# Side-chain swaps in a nanobody against a HicB antitoxin

Target, a bacterial HicB family antitoxin: MTTKSRPKSLRLTAEVWKEGSMYTAYCRELDLASCGRTIEEAWNNLREVFQIFLKETSQKGTLKELLAEAGLMDQGDRIGRPEHFIGHLELPLPS

Starting nanobody: QVQLVESGGGLVQPGRSLRLSCAASGYNIKFKALAWYRQAPGKQRELVASIYGDDNTIYADSVKGRFTISRDNGKNTVYLQMNSLKPEDTAVYYCNVRFHDYWGQGTQVTVSS

The predicted pose of the binder on its target:
Amino acid sequence: MTTKSRPKSLRLTAEVWKEGSMYTAYCRELDLASCGRTIEEAWNNLREVFQIFLKETSQKGTLKELLAEAGLMDQGDRIGRPEHFIGHLELPLPS
Amino acid sequence: QVQLVESGGGLVQPGRSLRLSCAASGYNIKFKALAWYRQAPGKQRELVASIYGDDNTIYADSVKGRFTISRDNGKNTVYLQMNSLKPEDTAVYYCNVRFHDYWGQGTQVTVSS
Repeated sequence: MTTKSRPKSLRLTAEVWKEGSMYTAYCRELDLASCGRTIEEAWNNLREVFQIFLKETSQKGTLKELLAEAGLMDQGDRIGRPEHFIGHLELPLPS
Repeated sequence: QVQLVESGGGLVQPGRSLRLSCAASGYNIKFKALAWYRQAPGKQRELVASIYGDDNTIYADSVKGRFTISRDNGKNTVYLQMNSLKPEDTAVYYCNVRFHDYWGQGTQVTVSS
């Protein structure tokens, strides 16, 4: 037996990089960021920013519109960018 | 249209304090990352302080303990409290929305006898 409207997760992209002695974590889809002393800390702090953002925008009734503006679509069991592939390109430098 | 307007710069003696403000319009700063950069003549622009969506902060080593970045989301404004100013703090200070090419025009801070 399946439920068709239950529950969705939100799939986002996060990047983490070092800036001086700290790591910055950034989500381009929602333009949200945090930092930490380690990659894991920056990642977890960004997750907390997401949780607060989701709670507040849901309470204000603006969440659905903000997700749509960010291009995040219902994909069945999750909300996310449709047909989103991530990879690295390696190119030689010119002589 | 995103606009950032810095204010609060000036000429002060060493050891004194200044408070810079950056008023944003066309961009809601709540949950967002904002930063102050500075550029002295003949030098590259350098990060001074960043504040993130959870109010976590990063400071350049040269300003730790003396400068404090903060914000007031209700006024859509970011601040830089600068205490114990030194001549090497002399620069144009710029407000920036991190990860975007949104910059203010800068405010001059000069620390001199």

The site spanned target strands bearing Trp17, Glu19, Met22, Thr24, Tyr26 and Asp31 through Cys35, and a helical face bearing Val49, Ile52, Phe53 and Glu56. All three of the binder's CDR loops reached it. Numbering is sequential along each chain, not by an antibody scheme.

All structures and binding effects were computed by a model, not measured. Each design made swaps in the best binder so far, the incumbent, and was compared with it.

## Tyr52 to Arg, Thr57 to Ile

In CDR2, Tyr52 lay against target Thr24, Ala33, Ser34 and Cys35, hydrogen bonding to Thr24, while Thr57 grazed target Met22 and Cys35. The swaps were predicted to diminish binding sharply. No reliable pose emerged, but a charged arginine plausibly suited this largely nonpolar patch poorly.

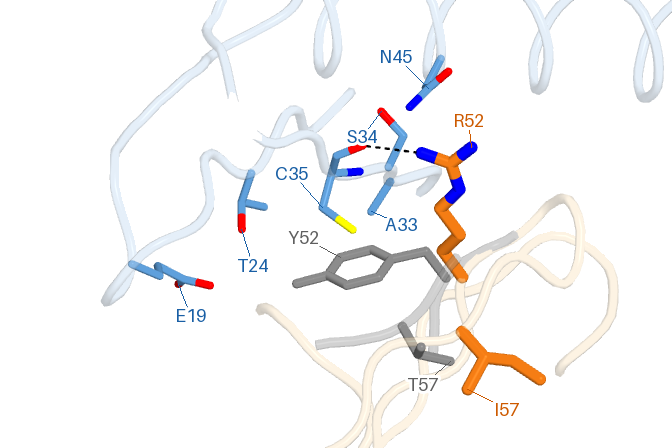
Tyr52 to Arg and Thr57 to Ile near target Thr24 and Ala33 to Cys35, with old side chains gray, new ones orange and target residues blue. Throughout, dashed lines are the polar contacts of just the one model drawn; the text goes by what most predictions agree on, which may be fewer bonds.

## Lys30 to Gly, Lys32 to Glu

Both CDR1 lysines formed salt bridges: Lys30 with target Glu56, despite the nearby target Lys60, and Lys32 with target Asp31. Lys32 also hydrogen bonded to the target backbone. Predicted affinity fell steeply. Gly30 kept no stable contact, Glu32 only brushed target Asp31, and the hydrogen bonds from binder Tyr27 and Gly53 disappeared. Removing both positive charges opposite acidic residues was the likely cost.

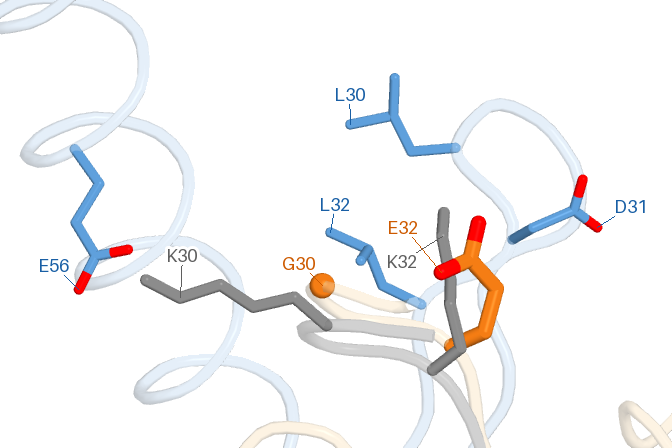
Lys30 to Gly and Lys32 to Glu, with target Asp31 and Glu56.

## Tyr52 to Asp, Thr57 to Arg

These swaps replaced the ring covering target Thr24 and Ala33 to Cys35, and the threonine at that patch's edge. The calculation strongly disfavored them. The model could not place the binder confidently; aspartate presumably offered too little nonpolar surface and was costly to bury.

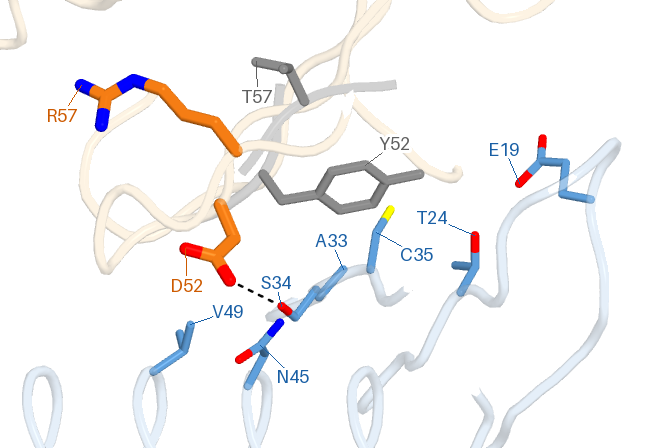
Tyr52 to Asp and Thr57 to Arg, with target Thr24, Ala33, Ser34 and Cys35.

## Lys32 to Asn, Tyr52 to His

Lys32 had paired with target Asp31, and Tyr52 had rested on the neighboring strand surface. The predicted effect was strongly negative. With no dependable pose, the cause stayed uncertain: asparagine cannot form a salt bridge, and histidine is smaller and more polar than tyrosine.

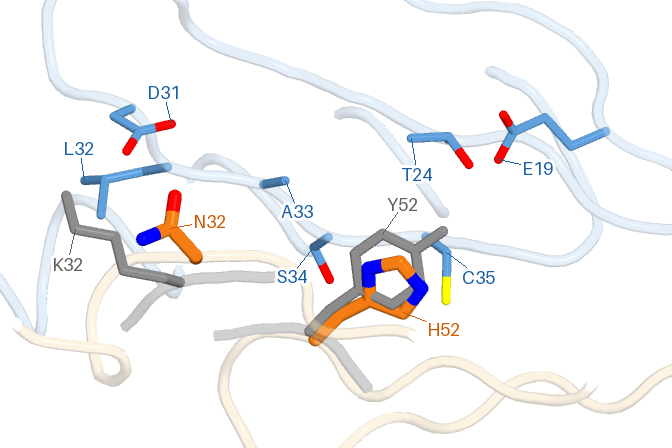
Lys32 to Asn and Tyr52 to His, laid onto the incumbent's pose near target Thr24, Asp31 and Ala33.

## Gly53 to Phe, His100 to Asp

Gly53 in CDR2 shared a backbone hydrogen bond with target Ala33, and His100 in CDR3 touched and hydrogen bonded to target Asp31. Together the swaps were predicted to be neutral, and the incumbent stayed. Phe53 reached target Val49 and Ile52, but Asp100 put a like charge beside target Asp31, and several hydrogen bonds were lost. New hydrophobic contact may have offset those costs.

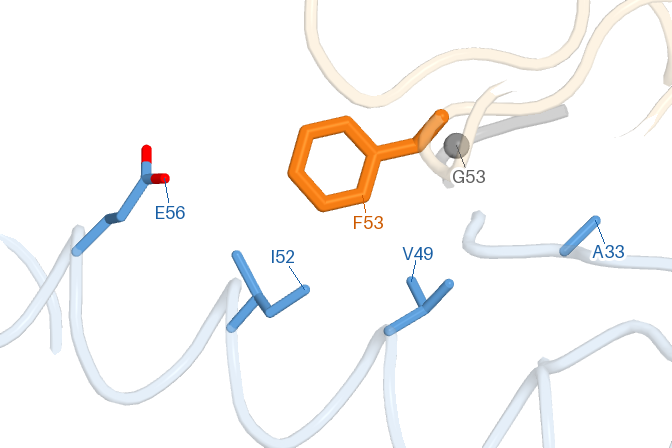
Gly53 to Phe, with target Ala33, Val49 and Ile52.

## Phe99 to Met, His100 to Tyr

Phe99 in CDR3 nestled against target Trp17, Thr24, Tyr26 and Ala33, next to His100's bond with target Asp31. Predicted affinity fell. Met99 retained only target Trp17 and Tyr26, while Tyr100 touched target Asp31 without a hydrogen bond. Either the thinner packing or the missing bond could have been responsible.

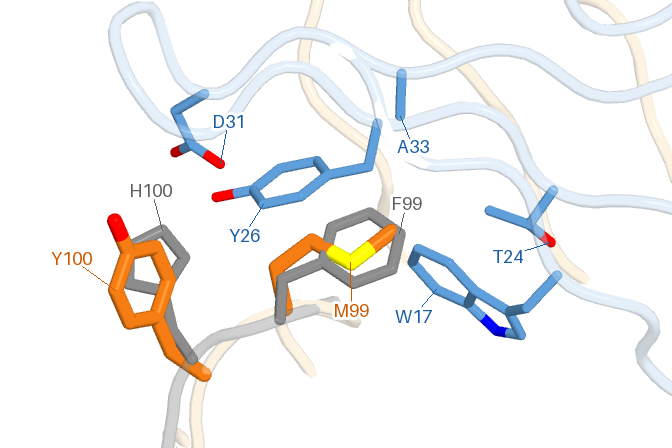
Phe99 to Met and His100 to Tyr, with target Trp17, Tyr26 and Asp31.

## Phe31 to Trp, Phe99 to Leu

Phe31 in CDR1 sat against target Leu32, Ile52, Phe53 and Glu56, and Phe99 against the patch around target Trp17. This design was predicted to be highly deleterious. Trp31 kept the same partners, Leu99 lost target Ala33, and binder Tyr52 no longer leaned on target Thr24. These modest changes did not explain so large a drop.

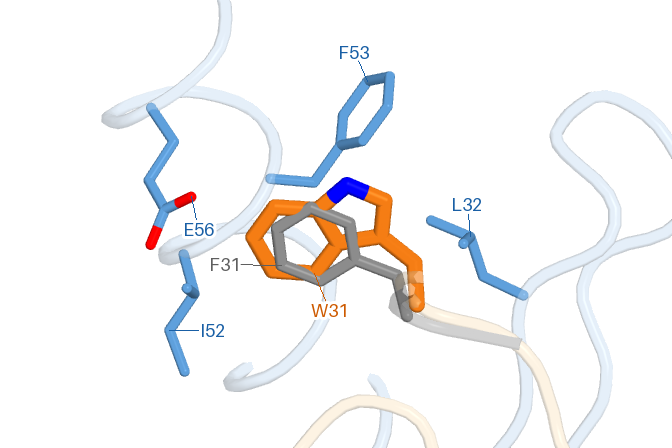
Phe31 to Trp, with target Leu32, Ile52, Phe53 and Glu56.

## Lys30 to Arg, Asp54 to Asn

Lys30 bridged to target Glu56, while Asp54 in CDR2 hydrogen bonded to target Ser34 and touched Val49. Predicted affinity was essentially unchanged, so neither swap was kept. Arg30 preserved the bridge without the close approach to target Lys60. Asn54 moved its hydrogen bond to target Glu48, and binder Tyr52 lost target Thr24. Gains and losses apparently balanced.

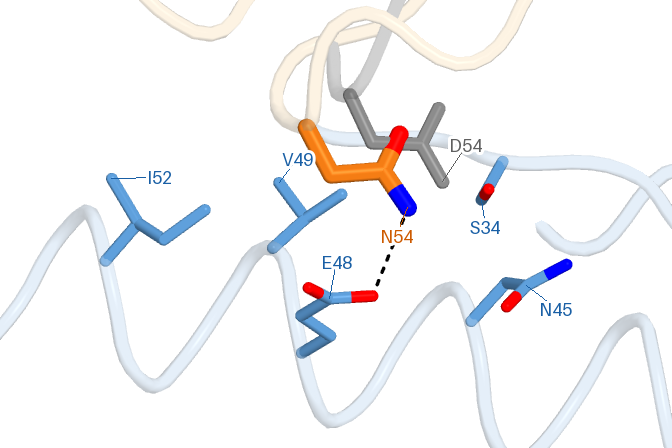
Asp54 to Asn, with target Ser34, Glu48 and Val49.

## Tyr27 to Trp, Gly53 to Asp

Tyr27 in CDR1 hydrogen bonded to target Asp31, and Gly53 to the backbone of target Ala33. The pair was heavily disfavored by the calculation. No trustworthy pose was found. Aspartate may have been unwelcome near the hydrophobic target Val49, though the bulkier tryptophan could also have contributed.

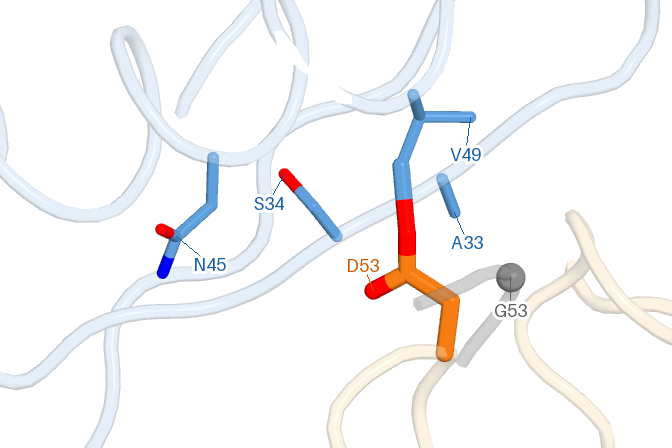
Gly53 to Asp, with target Ala33, Ser34 and Val49.

## Lys30 to Arg, Gly53 to Pro

The residues replaced here supplied the salt bridge to target Glu56 and the backbone bond to target Ala33. The swaps were predicted to boost binding, and this design became the incumbent.

Arg30 held the bridge, again avoiding target Lys60. Pro53 gave up the backbone bond but settled against target Val49. Binder Asn56 gained a hydrogen bond to target Ser34, while Lys32 lost its bonds to the target backbone. Proline may have added nonpolar contact and stiffened CDR2, but neither swap was tested alone.

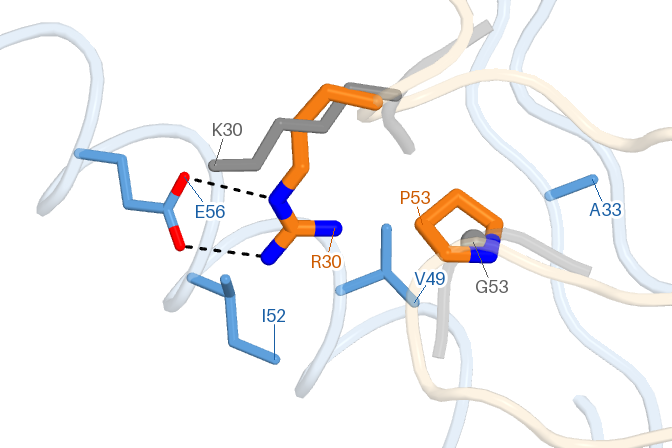
Lys30 to Arg and Gly53 to Pro, with target Ala33, Val49 and Glu56.

## Phe31 to Leu, Asp54 to Ser

Phe31 spanned target Leu32, Ile52, Phe53 and Glu56; Asp54 met target Ser34 and Val49. The predicted effect was negative. Leu31 no longer reached target Glu56, and Ser54 merely skimmed target Glu48. Binder Lys32 regained its backbone bonds, but Asn56 lost its bond to target Ser34. The smaller side chains probably left the interface less well filled.

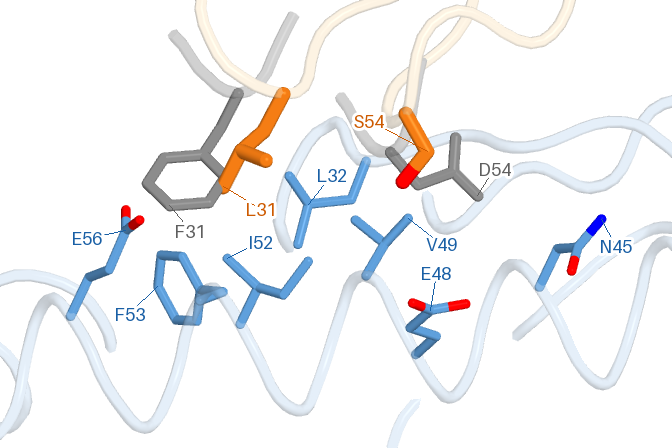
Phe31 to Leu and Asp54 to Ser, with target Leu32, Glu48, Val49, Ile52 and Phe53.

## Tyr27 to Leu, Tyr52 to Phe

In the incumbent, Tyr27 had only marginal contact with target Asp31, while Tyr52 still covered target Thr24 and Ala33 to Cys35 and hydrogen bonded to Thr24. Predicted affinity rose, and both swaps were carried forward.

Leu27 made no lasting contact. Phe52 kept the ring's packing without the hydrogen bond, and binder Asn56 lost its bond to target Ser34. This suggested that the ring mattered more than its hydroxyl, although the contacts did not explain the gain or show which swap produced it.

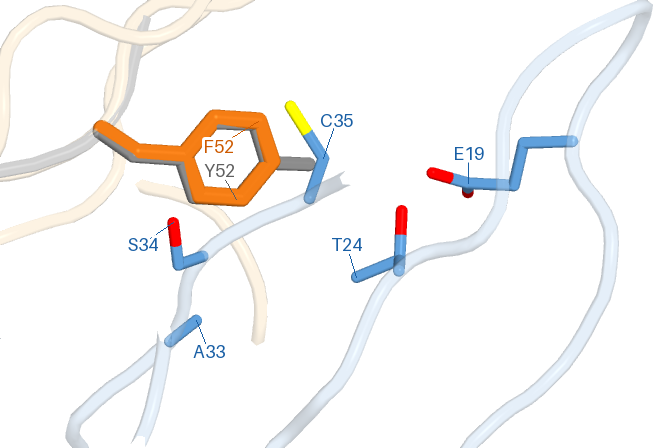
Tyr52 to Phe, with target Thr24, Ala33, Ser34 and Cys35.

## Asp54 to Gly, Asn56 to Gly

Asp54 bonded to target Ser34 and touched Val49, whereas Asn56 lay only loosely against target Ser34, Cys35 and Asn45. The change was predicted to be deleterious. Gly54 scarcely reached target Val49, and Gly56 scarcely reached Cys35. The lost hydrogen bond and a more flexible loop were plausible causes.

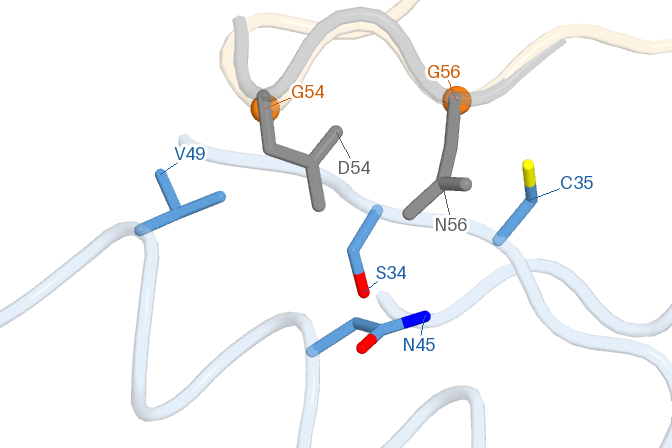
Asp54 to Gly and Asn56 to Gly, with target Ser34, Cys35 and Val49.

## Phe31 to Leu, Arg98 to Met

Phe31 occupied the hydrophobic patch around target Ile52, and Arg98 in CDR3 formed a salt bridge with target Glu19. These swaps were predicted to diminish binding greatly, and the pose was uncertain. Leu31 had accompanied a milder decline earlier, so losing the bridge may have added to the cost, though the backgrounds differed.

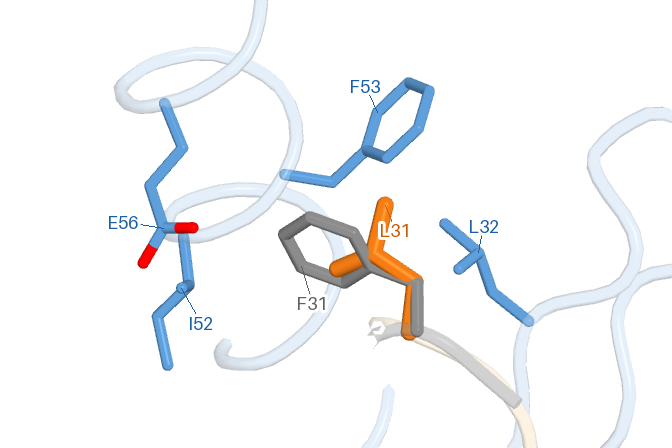
Phe31 to Leu, laid onto the incumbent's pose beside target Leu32, Ile52, Phe53 and Glu56.

## Phe31 to Thr, Ile58 to Lys

Phe31 pressed on target Leu32, Ile52, Phe53 and Glu56, and Ile58 in CDR2 on target Met22 and Cys35. Predicted affinity fell far below the incumbent's. Thr31 retained only target Glu56. Lys58 kept isoleucine's partners and added a salt bridge and a backbone hydrogen bond to target Glu19, while binder Asp54 came near the like-charged target Glu48. The new polar contacts seemingly could not replace the lost hydrophobic ones.

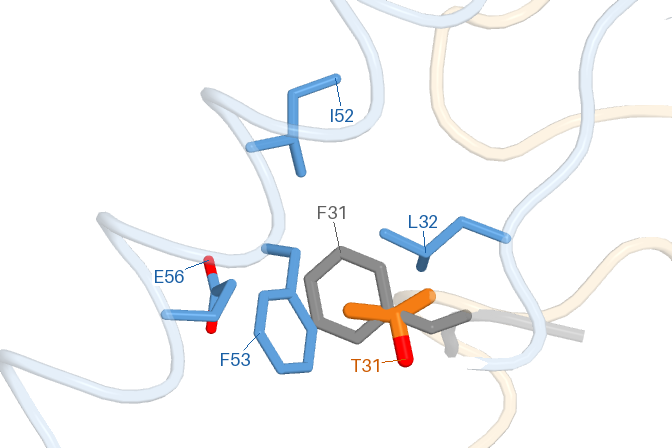
Phe31 to Thr, with target Leu32, Ile52, Phe53 and Glu56.

## Phe52 to Gln, Asp54 to Glu

Phe52 covered target Thr24 and Ala33 to Cys35, with Asp54 alongside at target Ser34 and Val49. The calculation disfavored this design by a wide margin. Glu54 reproduced aspartate's contacts, but Gln52 lost target Thr24 and Ala33, making the missing ring the likelier cause.

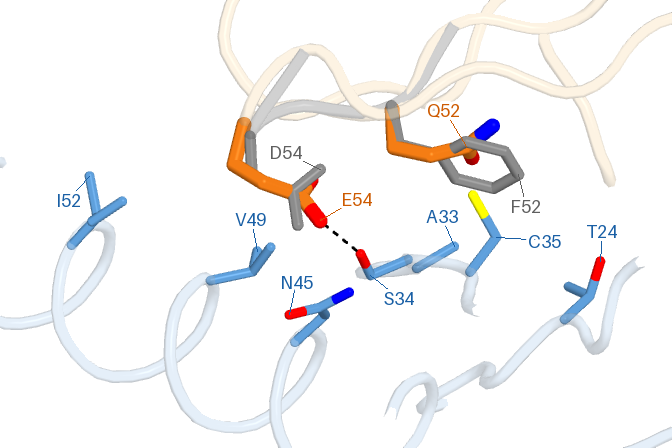
Phe52 to Gln and Asp54 to Glu, with target Thr24, Ala33, Ser34 and Val49.

## The final design

The best design carried Tyr27 to Leu, Lys30 to Arg, Tyr52 to Phe and Gly53 to Pro. Its interface was confidently modelled, and its predicted binding far exceeded that of the starting nanobody.

Final sequence: QVQLVESGGGLVQPGRSLRLSCAASGLNIRFKALAWYRQAPGKQRELVASIFPDDNTIYADSVKGRFTISRDNGKNTVYLQMNSLKPEDTAVYYCNVRFHDYWGQGTQVTVSS

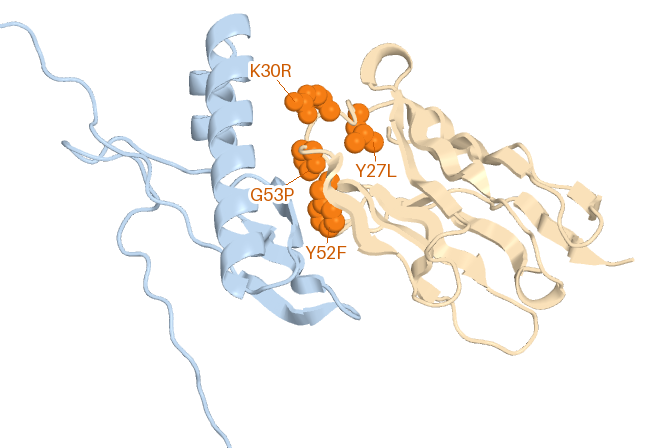
The final complex, with the target pale blue, the binder pale orange and side chains that differ from the start as orange spheres.

## What the target wants from a binder

Because swaps came in pairs, preferences at single positions are inferences. The predictions favor phenylalanine at binder position 31, against target Leu32, Ile52 and Phe53; at 52, over target Thr24 and Ala33 to Cys35; and at 99, against target Trp17, Tyr26 and Ala33. Binder Pro53 adds nonpolar contact with target Val49, as Ile58 does with target Met22 and Cys35.

Around this core, they favor positive binder residues facing the target's acids: Arg30 with Glu56, Lys32 with Asp31, and Arg98 with Glu19. Binder Asp54 and His100 supply hydrogen bonds to target Ser34 and Asp31, respectively, whereas those from the starting Tyr27, Tyr52 and Gly53 appear dispensable.

The predictions argue against polar or charged replacements at binder position 52, resizing the rings at 31 and 99, removing the positive charges, and trimming position 54 to serine or glycine.